Q: The target is an HPt domain-containing protein from Treponema sp., or possibly one domain of it, and the binder is a 63-residue minibinder.

Target: MDLCETLATINVDIEEALGRFMGNKDLLVMMYKKMPDSINKNKDIIPDIQAGNIDAAIQKAHTLKGNMGNLSIKPMYEAYAKITEQLRAGDTAGATEGVNAIQDYQNKLLEILANC

Starting binder: DRLSPEEFRFARILLRVLVEMARSNGLSPENARKVRRLVRKFQAGRGSFTRADFNELIRILRQ

Where do they meet?

A: The structures and binding effects here are all inferred by computation, not observed. The target's site is mostly helical. It offers nonpolar Phe21, Met22, Leu27, Met30, Met31 and Met35, along with polar or charged Arg20, Lys34, Asp37, Ser38, Lys41, Asn42, Thr63, Asn67 and Asn70. The binder lays helix 1 across it, from Glu6 to Ser24, while helix 3 contributes Ile58, Leu61 and Arg62.

Q: The starting binder is the running best. Is L14H with M21I predicted to strengthen or weaken binding?

A: Predicted to weaken it greatly. In helix 1, Leu14 rests on the target's Phe21 and Met31, and Met21 on its Lys34. The variant has no reliable pose. Polar histidine may suit that greasy patch poorly, but the two edits can't be separated.

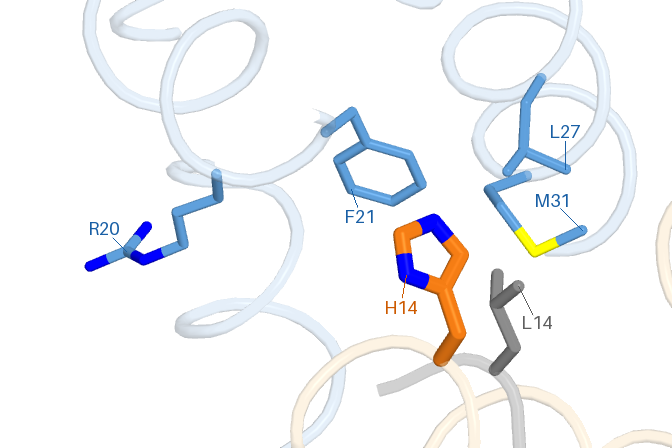
L14H near the target's Arg20, Phe21, Leu27 and Met31, with the old side chain gray, the new one orange and target residues blue. Only one of the repeated predictions is pictured each time, with dashes for its possible hydrogen bonds; the text goes by what most predictions agree on, which may be fewer bonds.

Q: If I order the variant with E20S, M21L and S48A, should I expect better or worse binding?

A: Worse; predicted binding drops. The binder's Glu20 hydrogen-bonds to the target's Ser38, Asn42 and Asn67, which the shorter serine only grazes. Binder Arg16 also loses its hydrogen bonds. Leu21 keeps the contact with target Lys34, and loop position 48 has no lasting contact either way. The lost bonds are a plausible cause.

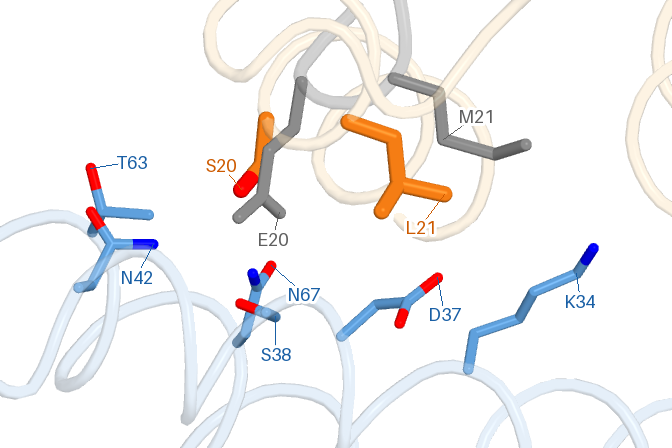
E20S and M21L with the target's Lys34, Asp37, Ser38, Asn42, Thr63 and Asn67.

Q: Is binding lost with E7R, L14V and R62L?

A: Yes, predicted binding declines. Arg7 touches the target's Met22 as Glu7 does, but the smaller Val14 keeps target Met31 and no longer reaches Phe21. In helix 3, Leu62 only brushes target Met30, where Arg62 packs, and Leu61 loses its backbone hydrogen bond to target Lys34. Several losses could share the blame.

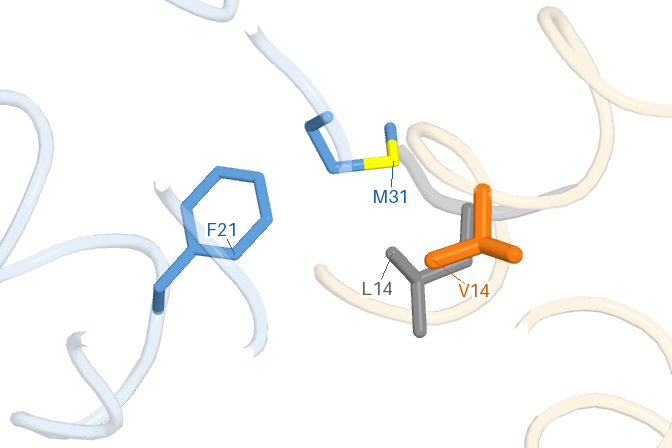
L14V beside the target's Phe21 and Met31.

Q: Does L61Q show enhanced affinity over the running best?

A: No, predicted affinity is sharply diminished. Leu61 in helix 3 lies against the target's Met30, Met31 and Lys34, and with glutamine no convincing pose emerges. A polar amide probably finds little among the methionines to replace the water it sheds.

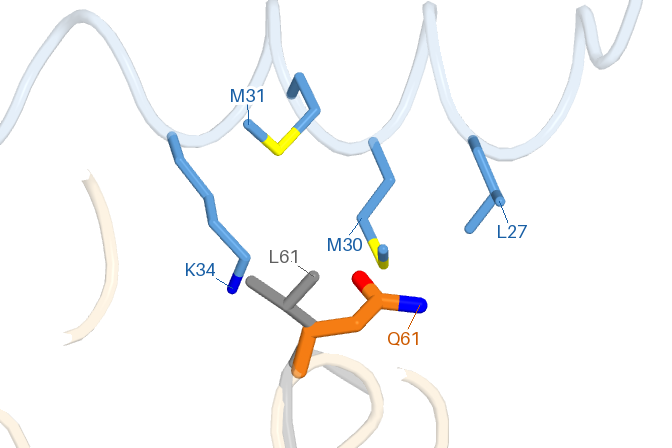
L61Q, laid onto the earlier design's pose, with the target's Leu27, Met30, Met31 and Lys34.

Q: Could G26A boost binding?

A: No, it is predicted to stay about level. This binder loop position makes no lasting target contact as glycine or alanine, so the starting design remains the running best.

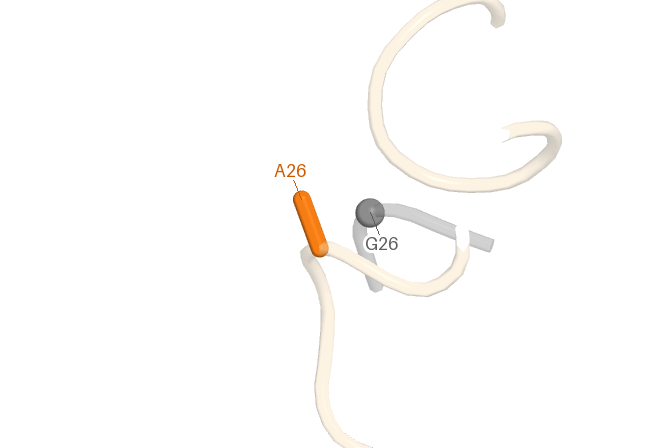
G26A, with no target residue close enough to draw.

Q: Is V17L predicted to strengthen or weaken binding?

A: Predicted to strengthen it. Val17 in helix 1 touches only the target's Met31, while leucine reaches Lys34 and Met35 as well. The longer nonpolar side chain seems to fill space that valine leaves empty, although binder Glu20 stops packing on target Ser38. V17L is carried forward.

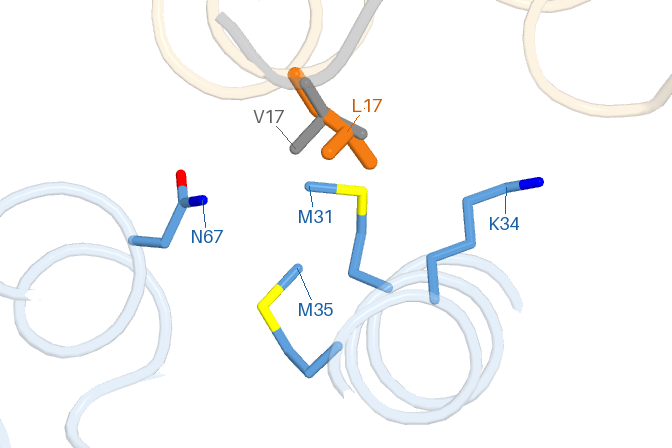
V17L with the target's Met31, Lys34, Met35 and Asn67.

Q: Would an I13V variant be better or worse to order?

A: Worse; modelled binding drops. Both side chains sit in helix 1 against the target's Arg20, Phe21 and Asn70, so the contacts don't explain it. Valine, one carbon smaller, may cover them less fully.

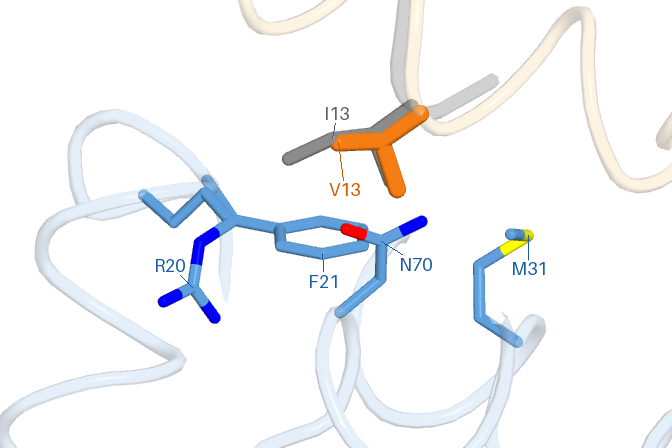
I13V with the target's Arg20, Phe21, Met31 and Asn70.

Q: Is binding lost with R62L alone?

A: Yes, it is predicted to decline. Leucine packs on the target's Met30 just as arginine does, and binder Glu20 regains its packing on target Ser38, so the contacts offer no explanation. Arginine's charge might help, given the target's Asp26 in this part of the site.

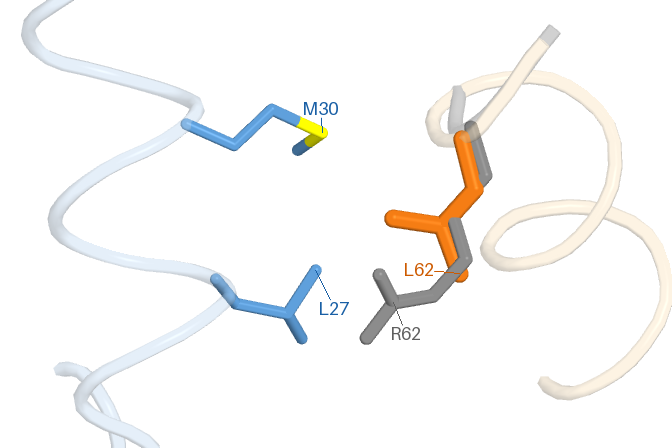
R62L beside the target's Leu27 and Met30.

Q: Does L61A show enhanced affinity?

A: Yes, predicted affinity is greatly enhanced. Alanine only skims the target's Met30, Met31 and Lys34, where leucine packs, but helix 1 finds new partners. Binder Leu14 gains target Leu27, and Leu17 trades target Lys34 for Asn67 and Asn70. Binder Arg16 and Ser24 give up some contact. Removing bulk may let the binder settle differently, while staying nonpolar avoids glutamine's apparent problem. L61A is kept.

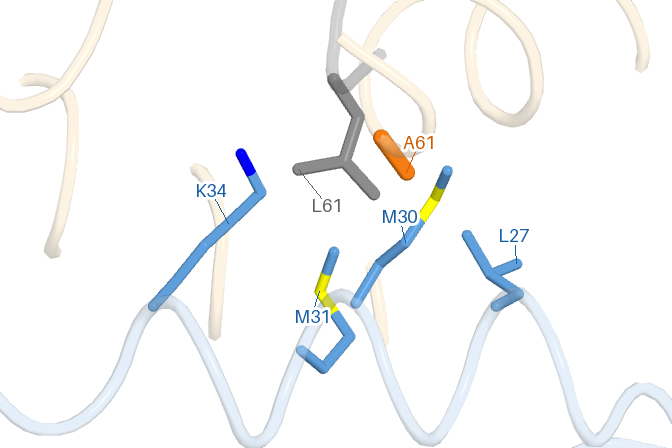
L61A with the target's Leu27, Met30, Met31 and Lys34.

Q: Could R16D with E20V boost binding?

A: Yes, a boost is predicted. In helix 1, Arg16 now hardly touches the target, whereas Asp16 hydrogen-bonds to its Asn70. Val20 gives up glutamate's bonds to target Ser38 and Asn67 but still packs on Thr63 and Asn67. Snug packing may serve here without the cost of burying a charge, though neither edit is isolated. Both join the running best.

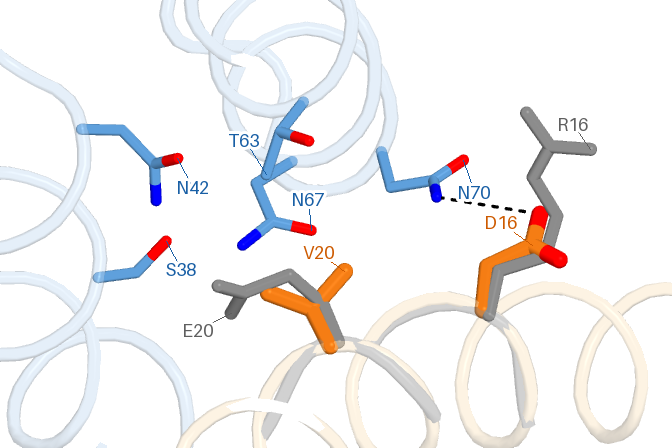
E20V and R16D with the target's Ser38, Asn42, Thr63, Asn67 and Asn70.

Q: Is F10E with L14V predicted to strengthen or weaken binding?

A: Predicted to weaken it severely. The binder's Phe10 covers the target's Phe21, Met22 and Leu27, and Leu14 covers Phe21, Leu27 and Met31. The variant yields no trustworthy pose. Adding a charge while shrinking its neighbour probably undoes this hydrophobic cluster.

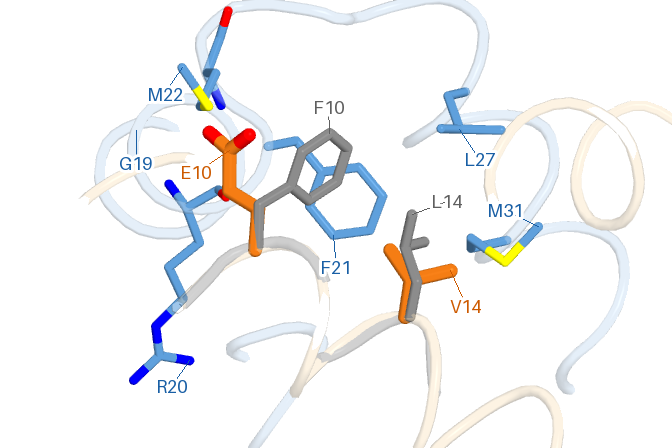
F10E and L14V, laid onto the earlier design's pose, with the target's Gly19, Arg20, Phe21, Met22, Leu27 and Met31.

Q: If I order I13Q, should it bind better or worse?

A: Much worse, by prediction. Of isoleucine's target partners, glutamine keeps Arg20 and loses Phe21 and Asn70. Binder Leu14 also loses target Phe21 and Leu27, and Asp16 its hydrogen bond. Together with I13V, this suggests the position needs both isoleucine's size and its nonpolar character.

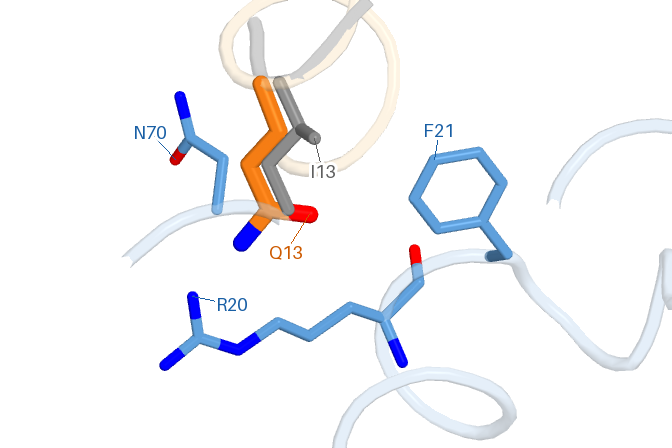
I13Q with the target's Arg20, Phe21 and Asn70.

Q: Is binding lost with E6F?

A: Yes, computed binding declines. Glu6, early in helix 1, packs on the target's Met22, which phenylalanine merely grazes. Binder Ala61 also loses target Leu27, and Arg62 a hydrogen bond to target Asn24. The ring may be too bulky to sit well here.

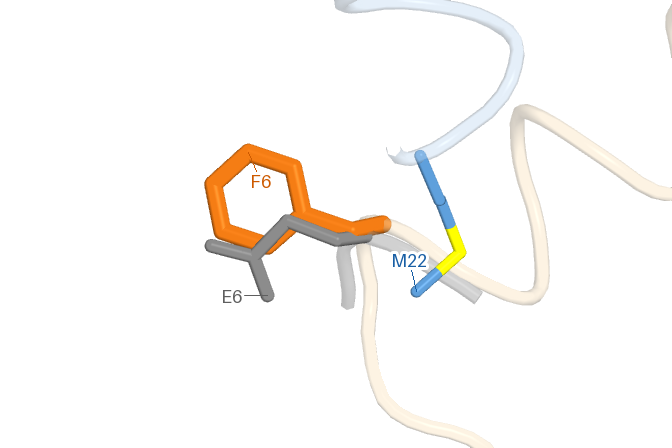
E6F beside the target's Met22.

Q: Does E6D show enhanced affinity?

A: No, predicted affinity is comparable. Aspartate keeps the charge and the contact with the target's Met22, so either acid seems to serve. Glu6 stays.

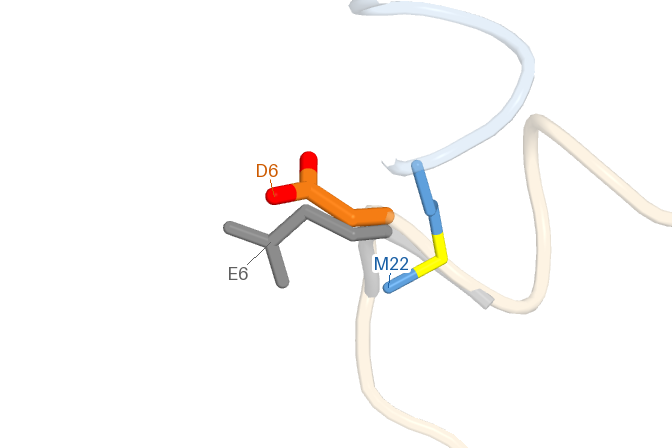
E6D beside the target's Met22.

Q: Could I13P, D16R and V20E together boost binding?

A: No, a steep reduction is predicted. The variant has no dependable pose to compare with the running best, where Ile13 packs around the target's Phe21, Asp16 bonds to its Asn70, and Val20 meets its Thr63 and Asn67. Arg16 and Glu20 are compatible with a pose in earlier designs, so helix-disrupting proline is the main suspect.

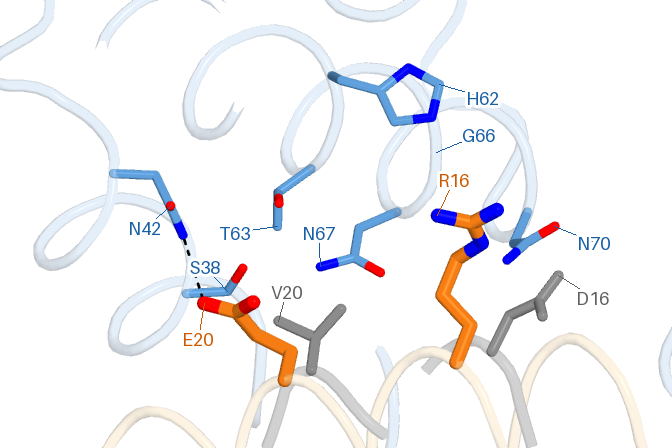
V20E and D16R with the target's Ser38, Asn42, His62, Thr63, Gly66, Asn67 and Asn70.

Q: Is S24A predicted to strengthen or weaken binding?

A: Neither; predicted binding stays about the same. Late in helix 1, Ser24 touches the target's Lys41 and makes a backbone hydrogen bond there, while alanine packs on Lys41 and Asp37. Binder Val20 gains target Ser38, but Asp16 and Arg62 lose their hydrogen bonds. The changes may cancel, and the edit isn't kept.

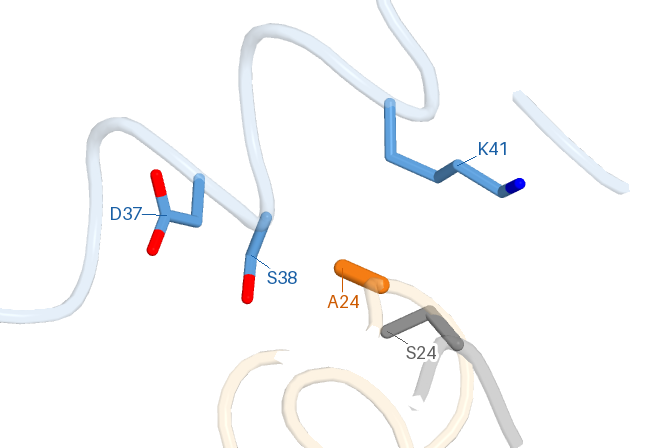
S24A with the target's Asp37, Ser38 and Lys41.

Q: Would M21L, R23S and S24A together be better or worse to order?

A: Better; predicted binding improves. Leu21 adds the target's Met35 to methionine's contact with Lys34. Ser23 brushes target Lys41, where Arg23 has no lasting contact, and Ala24 brings the same trade-offs as before. Binder Leu17 also gains target Met35, and Gln63 makes a backbone hydrogen bond to target Lys34. Since S24A alone is neutral, fuller packing on Met35 is a plausible reason, though removing a positive charge near target Lys41 could also help. All three are carried forward.

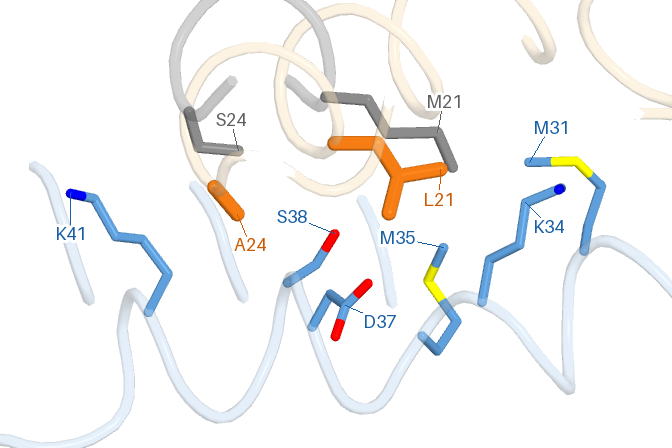
M21L and S24A with the target's Met31, Lys34, Met35, Asp37, Ser38 and Lys41.

Q: Is binding lost with E7S and L17F?

A: Yes, a large decline is predicted. Ser7 scarcely reaches the target's Met22, where Glu7 packs. Phe17 keeps leucine's target partners, Met31, Met35, Asn67, Asn70 and Leu71, but its neighbours shift. Binder Val20, Leu21 and Ala24 lose target Asn67, Met35 and Asp37 respectively, although Asp16 and Ser23 gain hydrogen bonds. The ring may crowd this spot, but E7S could contribute too.

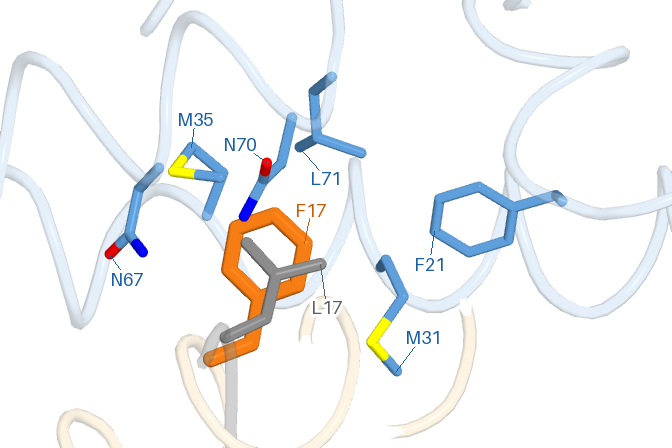
L17F with the target's Phe21, Met31, Met35, Asn67, Asn70 and Leu71.

Q: Which design is best overall?

A: The one carrying R16D, V17L, E20V, M21L, R23S, S24A and L61A. It is predicted to bind far better than the start, with a confidently modelled interface.

Final binder: DRLSPEEFRFARILLDLLVVLASANGLSPENARKVRRLVRKFQAGRGSFTRADFNELIRIARQ

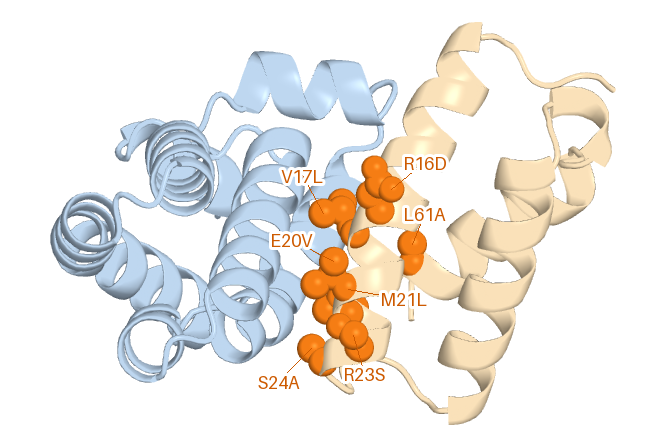
The whole final complex, with the target pale blue, the binder pale orange and side chains that differ from the start as orange spheres.

Q: What does this target want from a binder?

A: The predictions favor a continuous nonpolar face on helix 1. The binder's Phe10, Ile13 and Leu14 gather around the target's Phe21, and Leu17 reaches between its Met31, Met35, Asn67 and Leu71. Isoleucine at 13 and leucine at 17 each have support from single edits. Val20 against the target's Thr63 and Asn67, and Leu21 against its Lys34 and Met35, extend that face, though both arrive in combinations. So does Asp16, whose hydrogen bond is absent from the final model.

In helix 3, the predictions favor small, nonpolar alanine at 61 and arginine over leucine at 62. At the binder's edges, either acid suits position 6, and serine or alanine suits 24.

They disfavor glutamine at 13 or 61, valine at 13 and phenylalanine at 6. Combined edits also caution against polar residues at 10 or 14, shrinking Leu14, proline within helix 1 and an aromatic ring at 17.